Q: What is the target, and where does the binder sit?

A: It is an animal protein resembling asymmetrical bis(5'-nucleosyl)-tetraphosphatase, possibly just one domain. A helical minibinder covers a site of helices, strands and loops, where hydrophobic side chains lie among acidic ones. Every structure and binding outcome here is a computed prediction, not a measurement.

Q: The target sequence is: MGREGPNKAAGFVIFRRHGENKEISFLMLQSSKNNLNWTPPKGHVERGELDMEAAYRETEEEAGLTEKQFRVYPNFLAVLEYSFKGKPKTVVYWLAELNDSNAKVRLSHEHIDYKWLSCEEACTKSGYADMQKVLRNSVTFIESLGDEG

The starting binder is: MSLAERLSEAFEREALEAQGFSPEERERIRREIRRNSAEAIVRAGQEGDPELNRIAAEGMVLAIFRRALGGNYTRELIREAAPLAIRIYRRLAQ

This is the structural model for those sequences.
Amino acid sequence: MGREGPNKAAGFVIFRRHGENKEISFLMLQSSKNNLNWTPPKGHVERGELDMEAAYRETEEEAGLTEKQFRVYPNFLAVLEYSFKGKPKTVVYWLAELNDSNAKVRLSHEHIDYKWLSCEEACTKSGYADMQKVLRNSVTFIESLGDEG
Amino acid sequence: MSLAERLSEAFEREALEAQGFSPEERERIRREIRRNSAEAIVRAGQEGDPELNRIAAEGMVLAIFRRALGGNYTRELIREAAPLAIRIYRRLAQ
Repeated sequence: MGREGPNKAAGFVIFRRHGENKEISFLMLQSSKNNLNWTPPKGHVERGELDMEAAYRETEEEAGLTEKQFRVYPNFLAVLEYSFKGKPKTVVYWLAELNDSNAKVRLSHEHIDYKWLSCEEACTKSGYADMQKVLRNSVTFIESLGDEG
Repeated sequence: MSLAERLSEAFEREALEAQGFSPEERERIRREIRRNSAEAIVRAGQEGDPELNRIAAEGMVLAIFRRALGGNYTRELIREAAPLAIRIYRRLAQ
């Protein structure tokens, strides 16, 4: 019986191009629990919910960003599988780009901080090899999207 | 024409025919398919794991329909359209 809710989460790796050099940075949220770890916005996929629906819903709940504020790249899908409290957990991420680099993040009670971090800073904060690979693959994908003349 | 472009054209044709959209909805969906579908169909079809194929295809269709239709879609619509992308990939990518 495929119950998708208990150990499956979905989210967006959200990036922006900000500052004079339009450098790529990623939104990372610090959990109020779970050893205060840093991840992109994500949360449990509820029973009957589509994975990307959960990603949209959790991004609005956890970061205050609505679907009008970012563009989703559906051809970038990353799947992370790891053990949490002795049980397998799966997180799926799509890539998204913030439309307005100055959009304000508004946290829920579940997070105590947020930062827009370079890839290397985000990799350091995340601390997990699988997430670090996703972030580095995201940069490669983003750099393939278009030319800067 | 690239495989990705042929996949996008086929999806546009079959999704618009199969789903009974209004003329205004069809035009908005066509624009979003052209913007978003080609590489996403390839991504959805390349994986041998049926669960990942489904997740990728559903994500693509949801991204398209959410932008084209706003909130005016159902999960059933997404779940009916997503298999078209996989079937088209299998047919055209051999």

Mutations are always in the binder, and the residues they touch are the target's. Round one is R66M/R75K/R79N. R66 meets Y56 and salt-bridges E67, R75 salt-bridges E53, and both R75 and R79 touch L50 and hydrogen-bond to G48's backbone. Does this hurt binding?

A: Yes, predicted binding falls sharply, with no reliable pose. Replacing three arginines probably removes too many polar anchors. The start remains the running best.

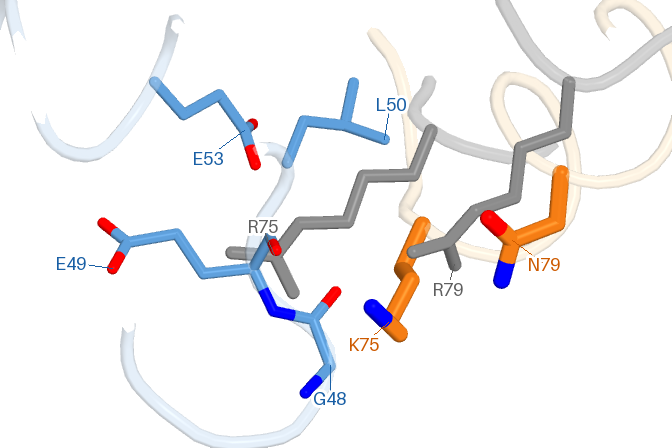
R75K/R79N overlaid on the earlier pose near target G48, L50 and E53, with old side chains gray, new ones orange and target residues blue. The close-ups each come from a single predicted structure, whose polar contacts are dashed; a bond that most other predictions lack is treated as absent in the text.

Q: E58 sits near the like-charged D51, and G59 grazes M52, P74 and W94. True or false: E58D/G59E changes binding very little.

A: False; it is predicted to deteriorate badly, and no convincing complex forms. Glutamate may not fit glycine's small hydrophobic space.

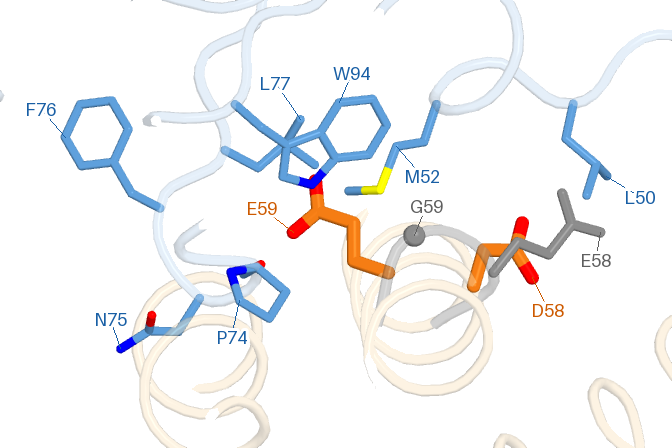
E58D/G59E overlaid on the earlier pose near target M52, P74 and W94.

Q: R35 lies near the positive R71, and L62 rests against L50, M52, E53 and Y56. I'm worried R35K/L62H might wreck binding. Should I be?

A: No, the prediction improves, making this the running best. K35 has no lasting contact, and H62 keeps M52 and E53. Reduced repulsion or a more polar neighbor for E53 could explain it, but neither mutation is tested alone.

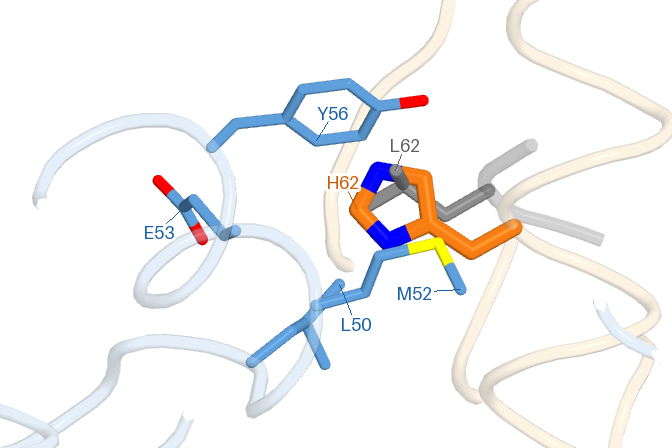
L62H among target L50, M52, E53 and Y56.

Q: In helix 4, E51 now just brushes K8, N53 has no steady partner, and I55 lies on L77, V92 and W94. Is E51R/N53L/I55T harmful or helpful?

A: Helpful in the prediction, so it becomes the running best. R51 salt-bridges E81, T55 keeps isoleucine's partners, and L53 makes no steady contact. The binder's E39 and A40 also gain backbone hydrogen bonds to target N75. These polar links may account for the gain.

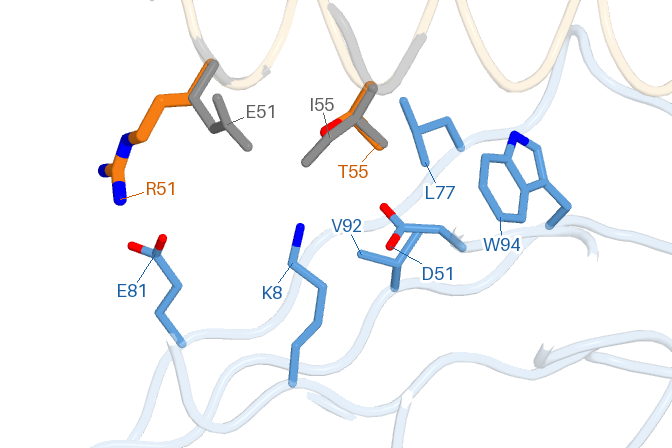
E51R/I55T near target E81, L77, V92 and W94.

Q: G59 skims M52, P74 and W94, H62 currently touches L50, M52 and E53, and R79 holds G48 and L50. If G59M/H62Q/R79V were made, would binding suffer?

A: Yes, severely, with no dependable pose predicted. Methionine may crowd position 59, and valine cannot make arginine's side-chain hydrogen bonds.

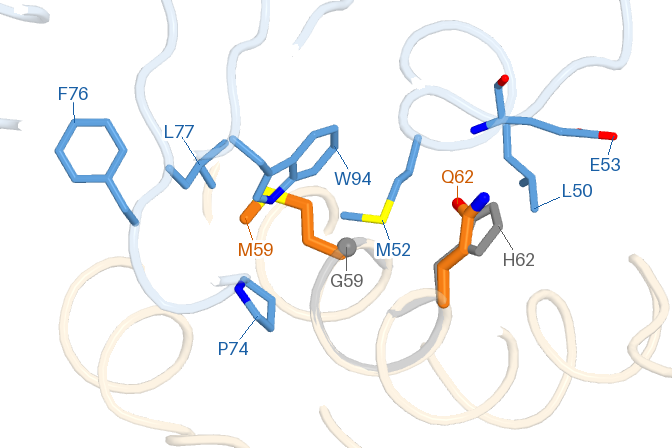
G59M/H62Q overlaid on the earlier pose near target M52, E53 and W94.

Q: A38, in a loop, hardly reaches N75, while H62 sits on L50, M52 and E53. Does A38L/H62W hurt binding?

A: Yes, predicted binding weakens. L38 stays marginal, and W62 adds Y56. Tryptophan may be too bulky, though the contacts show no clear cause.

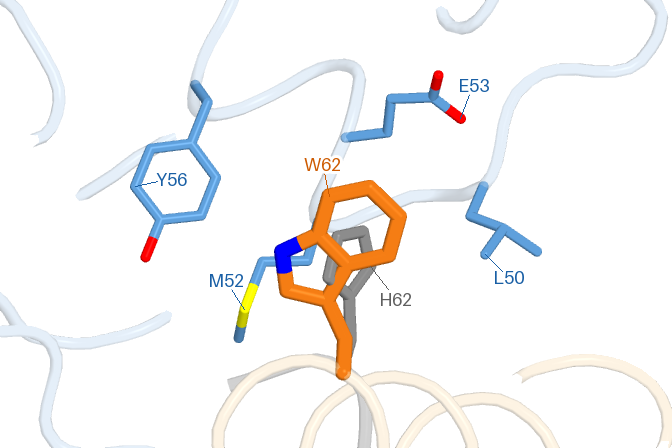
H62W against target L50, M52, E53 and Y56.

Q: H62 has those same partners, A63 touches M52 and P74, and I78 touches L50. True or false: H62L/A63V/I78V changes binding very little.

A: True, as modelled, and the running best stands. L62 trades E53 for Y56, V63 adds V72, and V78 keeps L50. Modest hydrophobic substitutions seem tolerated here.

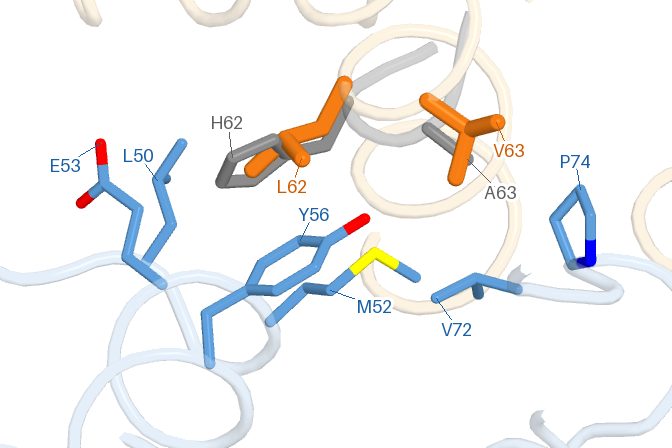
H62L/A63V near target M52, Y56, V72 and P74.

Q: A40 touches N75 and bonds to it through the backbone, and R75 engages G48, L50 and E53. Should I worry that A40P/R75K might wreck binding?

A: Binding is indeed predicted to worsen. K75 keeps all three partners, but the binder's E39, P40 and R43 no longer hydrogen-bond to N75. Proline, which lacks a backbone NH, is the likelier cause.

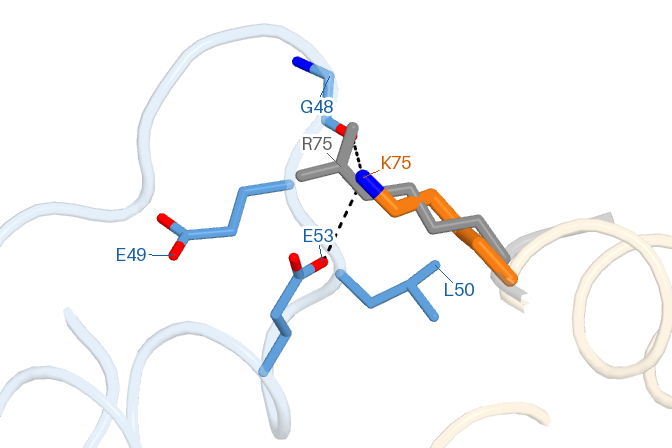
R75K beside target G48, L50 and E53.

Q: L52 grazes L77 and V79, T55 lies on L77, V92 and W94, and A63 on M52 and P74. Is L52F/T55Y/A63K harmful or helpful?

A: Very harmful in the prediction, which finds no trustworthy pose. All three side chains grow, and lysine brings charge to a hydrophobic spot, possibly preventing a close fit.

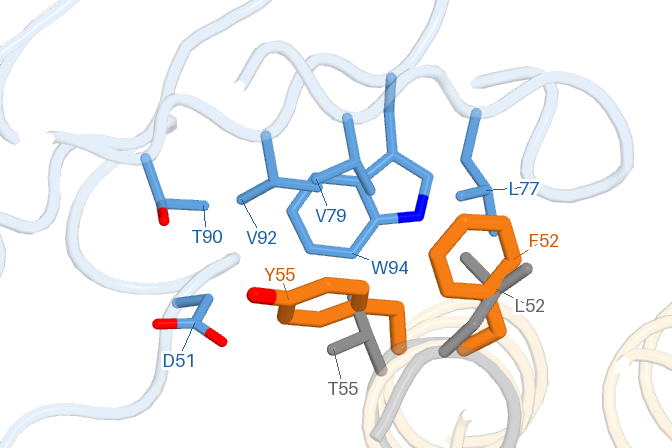
L52F/T55Y near target L77, V79, V92 and W94.

Q: E39's backbone bonds to N75, T55 covers L77, V92 and W94, and M60 touches P74 and N75. Would binding suffer with E39Y/T55F/M60L?

A: No, it is expected to hold steady, leaving the running best in place. Y39 keeps the backbone bond, and L60 keeps only P74. F55 loses W94 but reaches K8, V79 and T90, so a ring can apparently fit there.

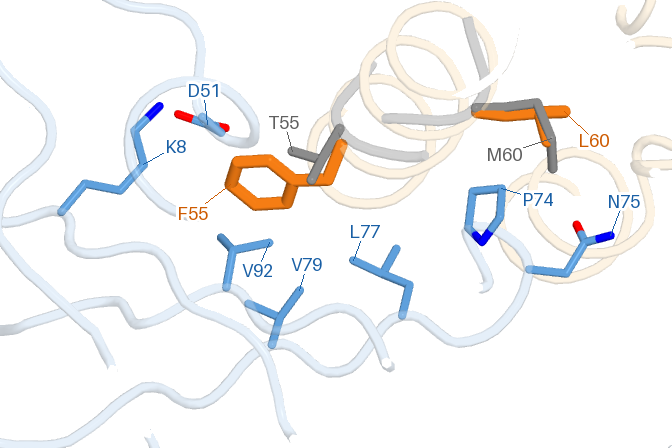
T55F/M60L near target K8, P74, L77, V79 and V92.

Q: R51 pairs with E81, T55 sits on the strands, and H62 on L50, M52 and E53. Does R51A/T55I/H62L hurt binding?

A: No, predicted binding is essentially unchanged, and nothing is carried forward. I55 keeps threonine's partners, and L62 swaps E53 for Y56. A51 gives up E81 but touches R3 and E4, which gain salt bridges from the binder's D49 and R54, perhaps compensating.

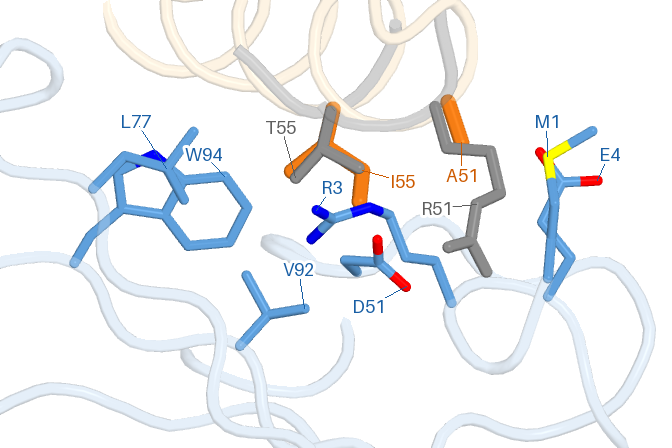
R51A/T55I near target R3, E4, L77, V92 and W94.

Q: A40 holds N75, and T55 meets L77, V92 and W94. True or false: A40R/T55I changes binding very little.

A: True in the prediction, so the running best stays. I55 has the same partners. R40 keeps the backbone bond to N75 and adds one to L77's backbone, possibly offsetting the N75 bonds lost by the binder's E39 and R43.

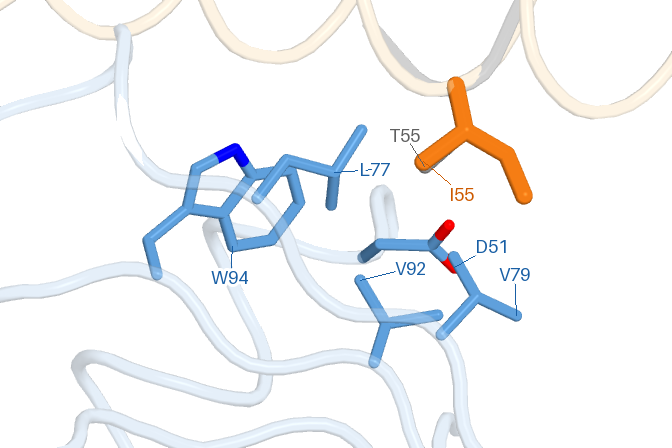
T55I against target L77, V92 and W94.

Q: A38 brushes N75, while R75 bonds to G48, touches L50 and pairs with E53. I'm worried A38L/R75F might wreck binding. Should I be?

A: Yes, a large loss is predicted. L38 remains peripheral. F75 touches L50 and E53 but supplies neither the hydrogen bond nor the salt bridge, which suggests packing alone is insufficient there.

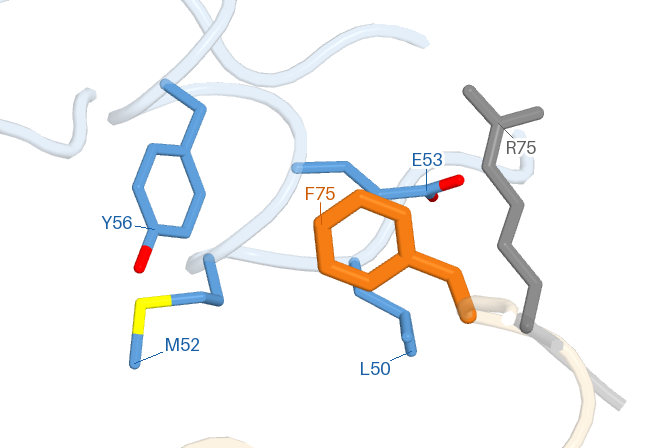
R75F near target L50 and E53, with the old binder overlaid on the new pose.

Q: A38 skims N75, R43 bonds to N75's backbone, and G59 lies just off M52, P74 and W94. Is A38V/R43K/G59H harmful or helpful?

A: Strongly harmful as modelled, with no credible pose. Every replacement of G59 has accompanied this result, suggesting too little room, although other mutations were always present.

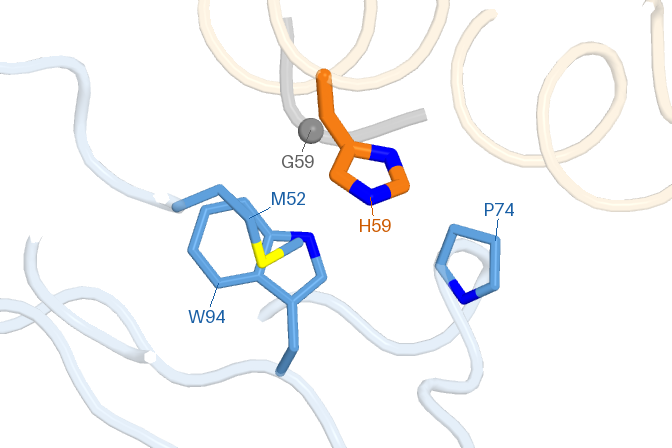
G59H near target M52, P74 and W94.

Q: R66 engages Y56 and E67, R75 pairs with E53, and both R75 and R79 hold G48 and L50. If R66F/R75Y/R79Y were made, would binding suffer?

A: Yes, predicted binding drops steeply and the pose becomes uncertain. Neutral rings cannot form salt bridges, which this acidic surface probably needs.

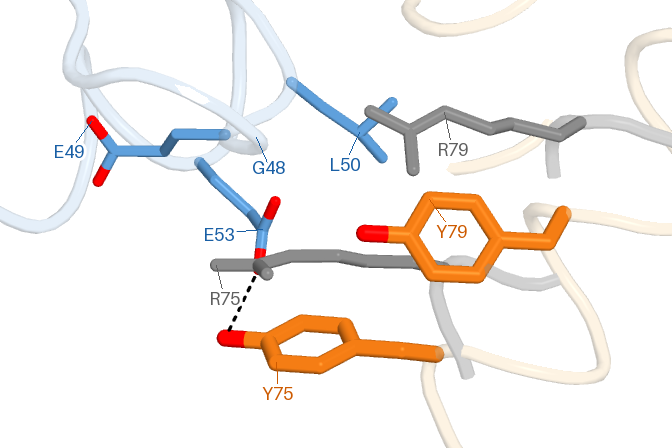
R75Y/R79Y near target G48, L50 and E53.

Q: N36 rests on P74, and A40 touches and bonds to N75. Does N36A/A40F hurt binding?

A: Yes, greatly, in the prediction. Neither new residue keeps a steady contact, and the binder's T55 leaves V92 and W94. Since arginine is tolerated at 40, size alone is an unlikely cause; the rigid ring or the loss of N36 may shift the binder.

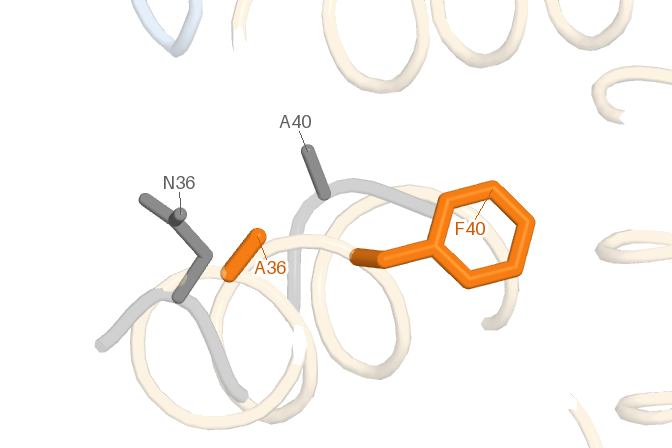
N36A/A40F with the old binder overlaid on the new pose and no target residue near enough to draw.

Q: R43 bonds to N75's backbone, and E58 sits near D51. True or false: R43P/E58Y changes binding very little.

A: False; predicted binding deteriorates sharply. Y58 gains L50, but P43 makes no lasting contact and the binder's A40 stops packing against N75. Proline plausibly distorts helix 3.

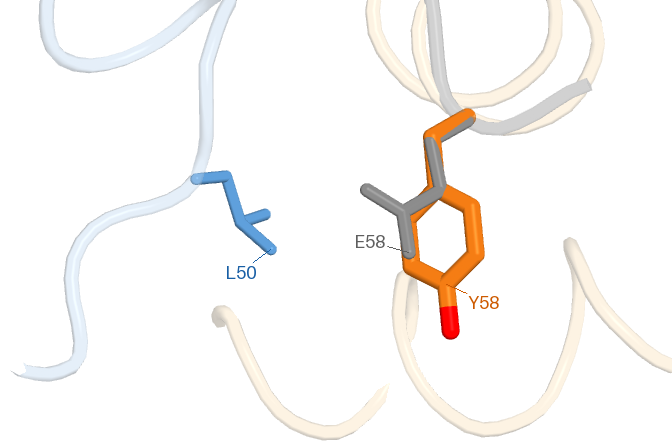
E58Y beside target L50.

Q: Which design is best overall?

A: Round four's, carrying R35K/E51R/N53L/I55T/L62H. It is predicted to bind far better than the start, in a confidently modelled complex.

Its sequence is: MSLAERLSEAFEREALEAQGFSPEERERIRREIRKNSAEAIVRAGQEGDPRLLRTAAEGMVHAIFRRALGGNYTRELIREAAPLAIRIYRRLAQ

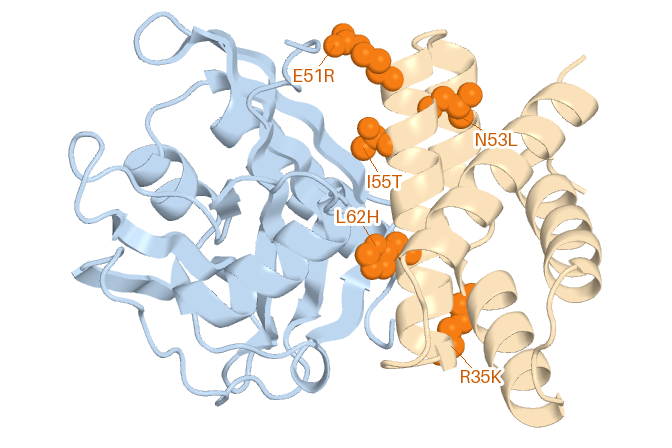
The final complex, with the target pale blue, the binder pale orange and mutated side chains as orange spheres.

Q: What does this target want from a binder?

A: The predictions favor positive, hydrogen-bonding side chains at binder positions 66, 75 and 79, facing target E67, E53 and the G48 backbone. They favor glycine at 59, a small nonpolar residue at 63, and histidine or leucine at 62, all around target M52. Position 55 covers target L77 and V92, accepting threonine, isoleucine or phenylalanine. Helix 3 should keep a backbone hydrogen bond to target N75, while the bridge from binder R51 to target E81 seems replaceable.

Though they come from combined mutations, the predictions argue against any side chain at 59, tryptophan at 62, lysine at 63, proline in helix 3, phenylalanine at 40, and neutral replacements for the three anchoring arginines.